A tryptophan on a loop of the target, a CENP-V/GFA domain-containing protein, sat in the middle of this site, with a 70-residue minibinder folded around it. All structures and binding effects here were computed rather than measured, and may be mistaken.

Target sequence: MAIKGSCHCKATMFEVSEAPQTVTQCTCSFCSKRGSLWAYYTPSQFKLVTPLKNVSFYQWGSKTVKHGFCATCGCGTFTETPDWSTGEPDFDNPKISVNARLFDDFDLDKVEVVVIDGKNLW

Starting binder: NRRRRRERVAFRLWRRALERKYGPDIDLPPLAPLQFDAIIKRMSRRRLRREIRRLAREAGVSPRRLAWLQ

Co-folded model of the target and the binder:
Amino acid sequence: MAIKGSCHCKATMFEVSEAPQTVTQCTCSFCSKRGSLWAYYTPSQFKLVTPLKNVSFYQWGSKTVKHGFCATCGCGTFTETPDWSTGEPDFDNPKISVNARLFDDFDLDKVEVVVIDGKNLW
Amino acid sequence: NRRRRRERVAFRLWRRALERKYGPDIDLPPLAPLQFDAIIKRMSRRRLRREIRRLAREAGVSPRRLAWLQ
């Protein structure tokens, strides 16, 4: 079942092909400051409905990850990351991390939260 | 619990190895530790001990510093 998501101002809207089984909360500085709850998708499962130019991207350090946010209202939207299932970054198999807080008509209280203690892991 | 200690050591060595290979300011999104944790949690004790030695080499850490954990 497709799930729609939007930022507060509606300048950024997207769809994912299925509801998440779990969401991930990271306690690291970046994630905690944004308040994001991550759901993970392949590129084929994700569709940006509004123009890409409505999204700004932040990169830091190695610049291996593009951290998206709405250029107008600042909501954290989605992140493009390499796949890490081999233990190293696989840039040929990107994944999309979606901020599930932006899902419309979706009960986050019914979804298991997996906590990654990024503050103390790195 | 030795298993949990080994998993934490493997994780720290993994982070350090990545920093050596890709730079000290590698941006590790939450997906990275989530997937790495899944990998090491499926390992037997023997495989995890071997993986720790491999990660130590990649991280530039002497296996001797980890001997008491093994």

That tryptophan, target W84, touched the binder's first helix, its second helix and the loop between them. Each candidate was made from the working design, meaning the best one so far, beginning with the starting binder.

## Candidate 1: L18M and A32L

The modeled complex suggested that L18M with A32L loosened binding. Binder L18 in the first helix and A32 in the second had both rested against target W84, and the variant could not be placed reliably. A longer or bulkier side chain may have crowded the ring, though this pair did not separate the two effects.

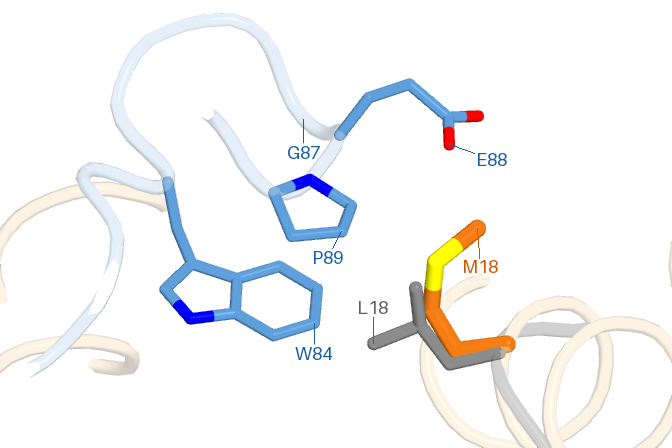
L18M near target W84 and P89, with the old side chain gray, the new one orange and target residues blue. Only one of the repeated predictions is pictured each time, with dashes for its possible hydrogen bonds; a bond that most other predictions lack is treated as absent in the text.

## Candidate 2: L31G

L31G was expected to lower affinity. Binder L31, early in the second helix, had lain against target Y40 and K95, and no dependable pose emerged with glycine. Removing the side chain probably cost that packing and made the helix more flexible too.

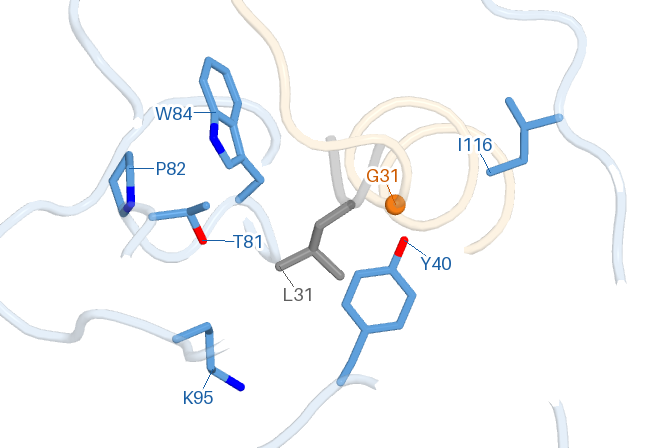
L31G with target Y40 and K95.

## Candidate 3: R15I and P30M

With R15I and P30M, predicted binding came out weaker than for the working design. Binder R15 in the first helix had touched target W122, while P30 met target C26 and C31. The variant's placement was uncertain. Proline suits the start of a helix, so losing it may have unsettled the second one, but R15I could also have been responsible.

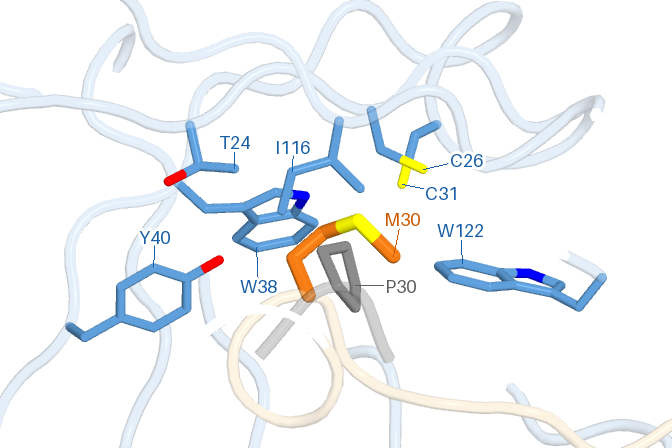
P30M among target C26, C31 and W38.

## Candidate 4: D27M and P29W

D27M with P29W against the working design: the predicted advantage went to the working design. In the binder loop, D27 had hydrogen-bonded to target W60 and H67, and through its backbone to S62 and T64. Methionine held no lasting contact, and binder I26 came off target S62.

Where P29 had touched target V65 and W84, tryptophan reached Y40, V65, H67, T81 and S97. That broader packing apparently did not repay the lost polar network.

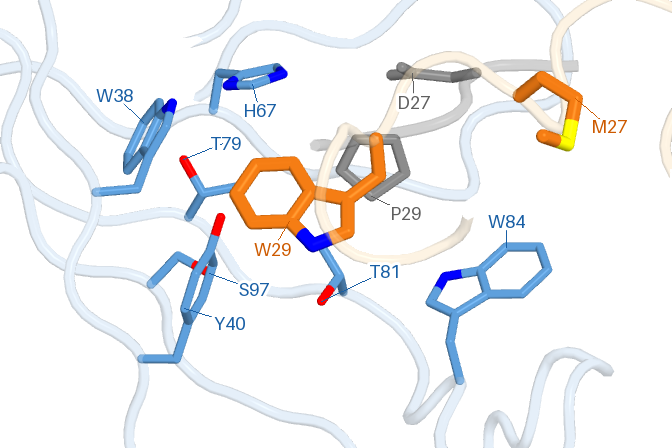
P29W and D27M with target Y40, H67, T81 and W84.

## Candidate 5: I26M and A32L

Bearing I26M and A32L, the binder was predicted to bind less strongly. Its loop residue I26 had leaned on target S62, and A32 on target W84. The variant gave no trustworthy pose. Sharing A32L with the first candidate made that mutation a suspect, without clearing I26M.

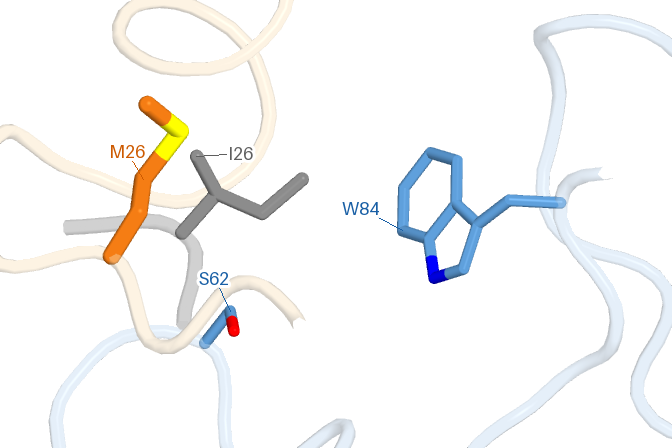
I26M beside target S62 and W84.

## Candidate 6: I26V and Q35E

The computed interaction suffered with I26V and Q35E. Binder Q35, in the second helix, had hydrogen-bonded to target D83 and the backbone of W84 and S85. Glutamate cannot donate hydrogen bonds and might repel D83, while valine offers target S62 less surface. Neither explanation could be checked, since the variant's position was unresolved.

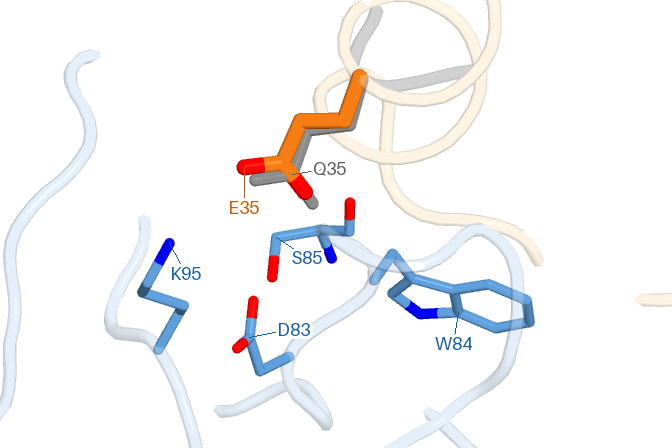
Q35E near target D83, W84 and S85.

## Candidate 7: Y22G

The model suggested that Y22G loosened binding greatly. Binder Y22, late in the first helix, had packed against target P89, and the variant found no convincing pose. Aromatic rings sit well against proline, so glycine probably removed an important anchor.

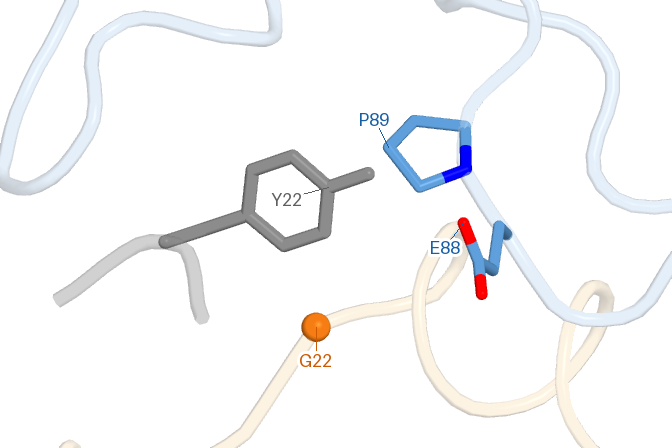
Y22G laid onto the earlier design's pose, with target E88 and P89.

## Candidate 8: Q35A

Q35A was expected to raise affinity, and it entered the working design. Alanine gave up the glutamine's hydrogen bonds to target D83, W84 and S85 but still touched S85, and binder Y22 gained contact with target F91. Perhaps those bonds had hardly repaid the cost of taking glutamine out of water, while the small, helix-friendly alanine allowed a better fit.

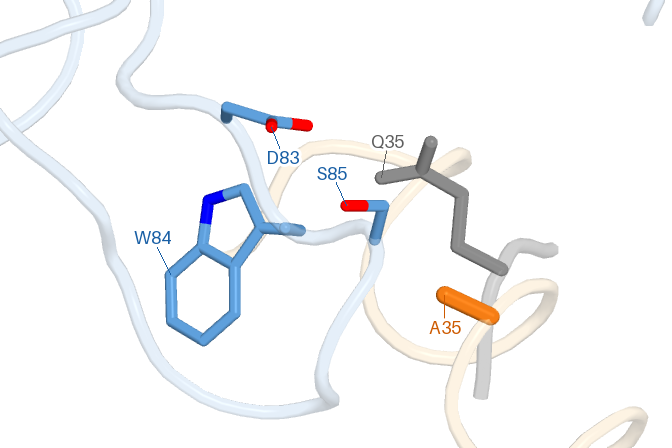
Q35A with target D83, W84 and S85.

## Candidate 9: I39S

With I39S, predicted binding came out far weaker than for the working design. Binder I39, in the second helix, had covered target T86, and the serine variant could not be positioned with confidence. Threonine has a methyl group to bury, and a short polar side chain was likely a poor partner for it.

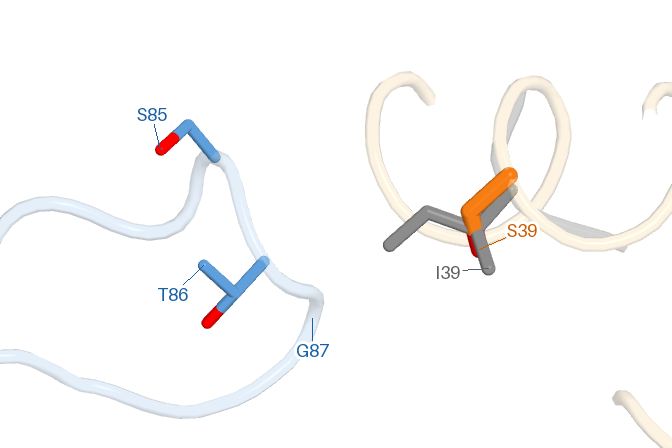
I39S near target S85, T86 and G87.

## Candidate 10: D27T

Between D27T and the working design, the binding prediction favored the working design. Threonine kept the backbone bonds to target S62 and T64 and added a hydrogen bond to T64, but lost the bond to H67 and the packing on V65. Binder R15 and P30 also picked up target L121 and W38, respectively. Aspartate's reach to the histidine seemed worth more than these gains.

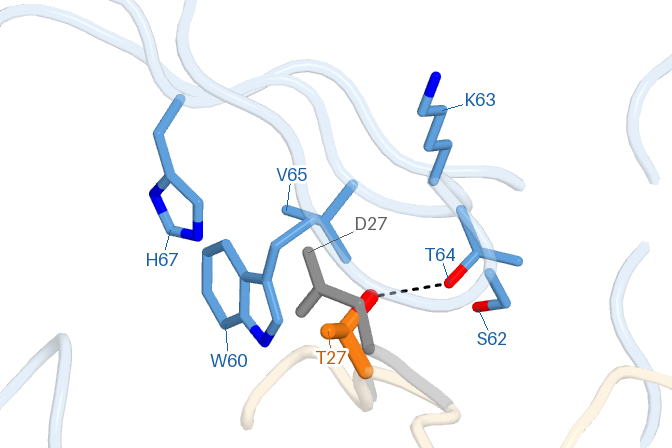
D27T among target W60, T64, V65 and H67.

## Candidate 11: R15V and I26W

Carrying R15V and I26W, the binder was modeled as binding less strongly. Valine still touched target W122 but lost the arginine's hydrogen bond to its backbone. Tryptophan spread from target S62 onto T64 and W84.

Other gains included a salt bridge from binder K21 to target E88, but binder Y22 left target F91 and binder A35 left target S85. The large ring may have shifted the binder, although its effect was not isolated.

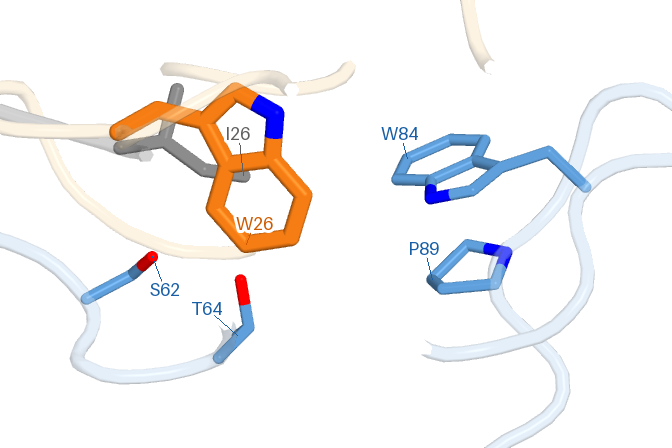
I26W with target S62, T64 and W84.

## Candidate 12: L31E and P33K

The predicted interaction benefited from L31E and P33K, and both joined Q35A in the working design. Binder E31 kept the leucine's contact with target Y40 and added a hydrogen bond to S97, while K33 lay on target W122 as proline had. Binder P30 gained target C31, and binder L18 lost target W84.

Both new side chains can pack with their carbon stems while carrying a charged tip. The new hydrogen bond, the removal of a proline from the helix, or both could have helped.

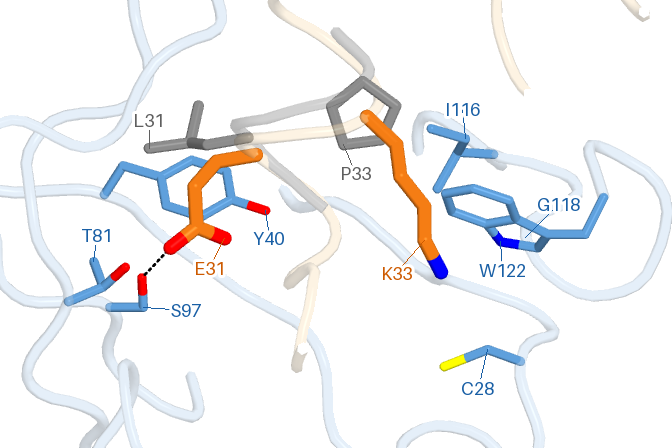
P33K and L31E with target Y40, S97, I116 and W122.

## Candidate 13: L28P

The modeled complex pointed to much looser binding with L28P. Proline touched target W84 and W122 just as leucine had, and some contacts appeared elsewhere. However, binder D25 and D27 lost their backbone hydrogen bonds to target S62, and I26 lost its packing there. Proline's restricted backbone probably bent the loop away from that serine.

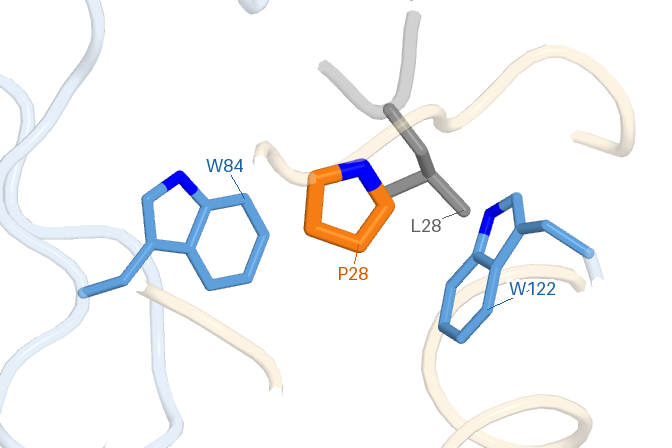
L28P with target W84 and W122.

## Candidate 14: A32L

A32L alone was expected to lower affinity sharply. The alanine's methyl group had sat against target W84, and leucine left no reliable pose. With no second mutation involved, this supported the idea that there was little room beside the ring, as the two earlier pairs containing A32L had hinted.

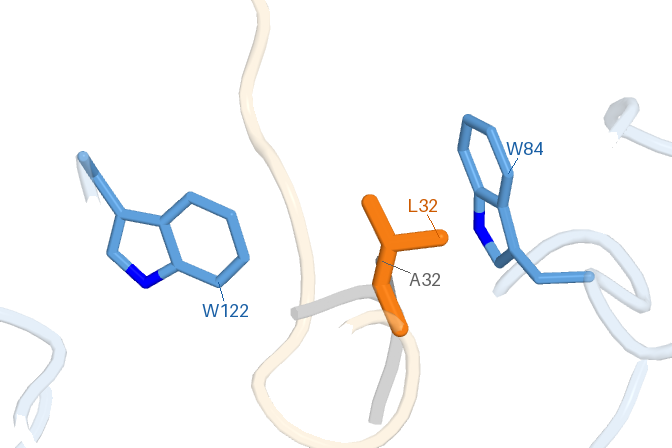
A32L beside target W84 and W122.

## Candidate 15: L28I and P29D

With L28I and P29D, computed binding came out weaker than for the working design. Isoleucine preserved the contacts with target W84 and W122. Aspartate hydrogen-bonded to target Y40 and T81 but gave up V65. Among other shifts, binder E31 lost its bond to target S97 and binder P30 left target C31. Burying an acid near binder E31 may have been costly, as may changing the loop's shape.

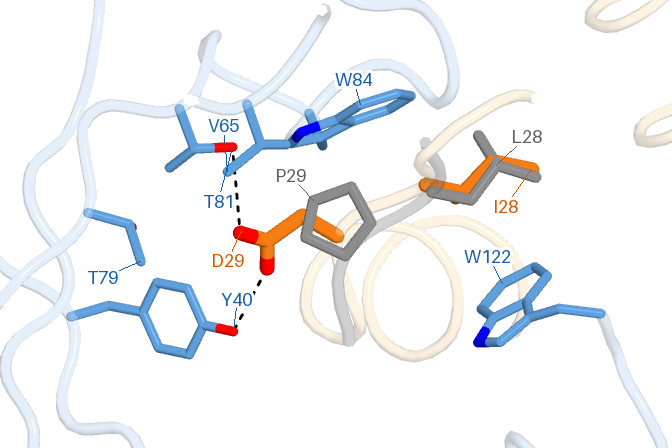
P29D and L28I with target Y40, T81, W84 and W122.

## Candidate 16: D25L and E31H

D25L with E31H against the working design: a large predicted advantage to the working design. Binder D25 had touched target G61 and shared a backbone hydrogen bond with S62, whereas leucine only grazed that loop. Histidine traded the bond to target S97 for one to T81 and packed against Y40, T81 and W84, while binder P30 lost target C31. Either the looser loop or the loss of glutamate could have outweighed the added packing.

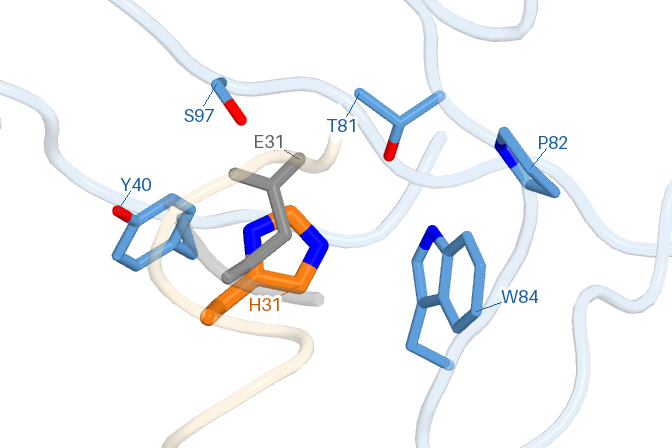
E31H among target Y40, T81, W84 and S97.

## Candidate 17: I26Y and A32F

Bearing I26Y and A32F, the binder was predicted to bind far less strongly. Aromatic rings replaced the side chains facing target S62 and W84, and no credible arrangement emerged. Phenylalanine fitted the pattern of crowding at binder position 32, though tyrosine may have contributed.

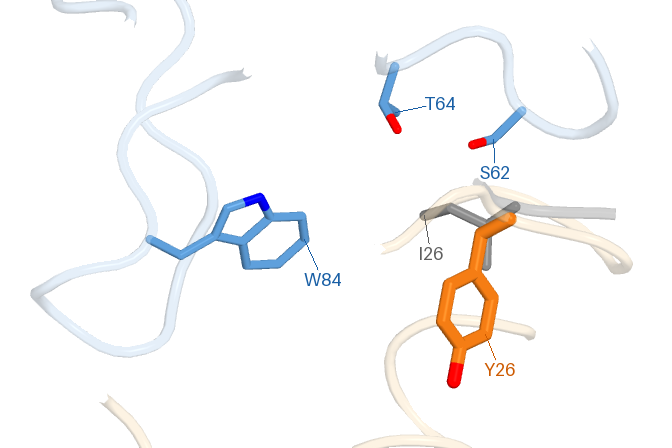
I26Y near target S62, T64 and W84.

## Candidate 18: F11R

The modeled interaction benefited from F11R, which was carried forward. Binder F11 in the first helix had rested on target L121. Arginine instead hydrogen-bonded to that residue's backbone and lay against target W122. Binder D37 also reached W122, while binder D25 lost its backbone bond to target S62. Arginine plausibly suited this end of the target chain because it can both donate to a carbonyl and pack along an aromatic ring.

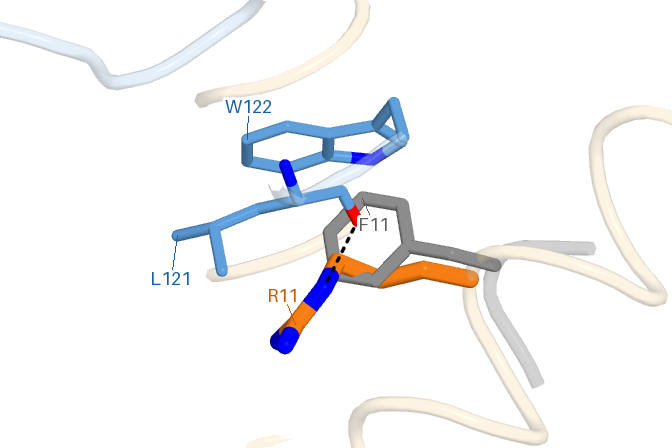
F11R with target L121 and W122.

## Candidate 19: D37N

The model suggested that D37N left binding about the same, so the working design kept aspartate. Both side chains touched target W122 from the second helix, which implied that the negative charge mattered little there.

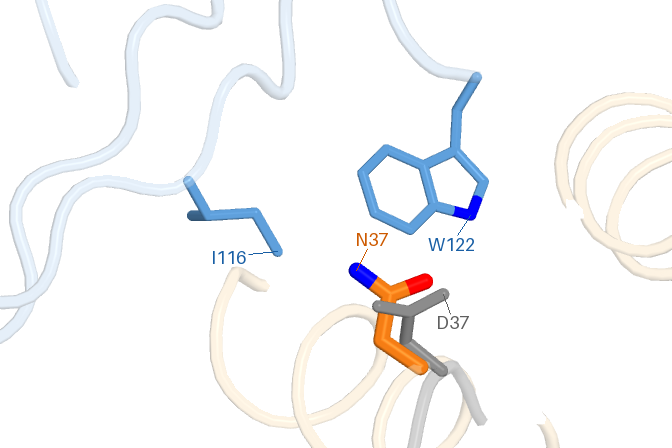
D37N near target I116 and W122.

## The resulting design

The best design was candidate 18, carrying F11R, L31E, P33K and Q35A. It was predicted to bind far better than the starting binder, with a confidently modeled interface.

Final binder: NRRRRRERVARRLWRRALERKYGPDIDLPPEAKLAFDAIIKRMSRRRLRREIRRLAREAGVSPRRLAWLQ

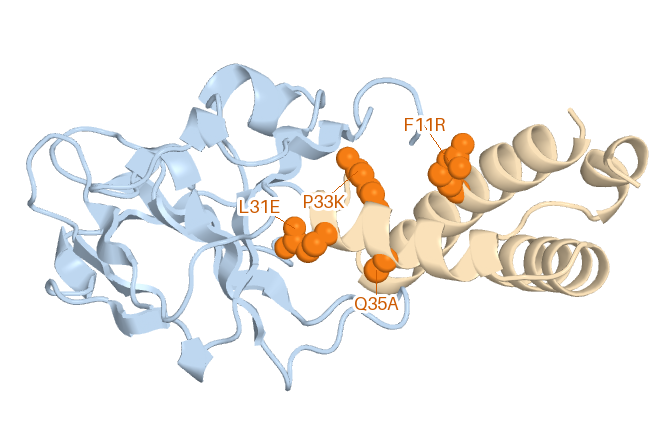
The whole final complex, with the target pale blue, the binder pale orange and the side chains that differ from the start as orange spheres.

The predictions favored a close fit around the target loop bearing W84. On the binder, that meant alanine at 32 and 35, a hydrophobic side chain at 39 against target T86, and an aromatic ring at 22 against target P89 and F91. They also favored arginine at 11 for target L121 and W122, and, tested only as a pair, glutamate at 31 for target Y40 and S97 with lysine at 33 for target I116 and W122. The binder loop did best with aspartate at 27 reaching target H67 and leucine at 28 on target W84. Binder R15, I26, P29 and P30 looked worth keeping, though they were changed only in pairs.

The clearest things to avoid, by these predictions, were bulk at binder position 32, proline at 28, and cutting back the side chains at 22 and 39. Extra contacts were no guarantee of better predicted binding, especially when the binder loop lost its hold on target S62 or H67.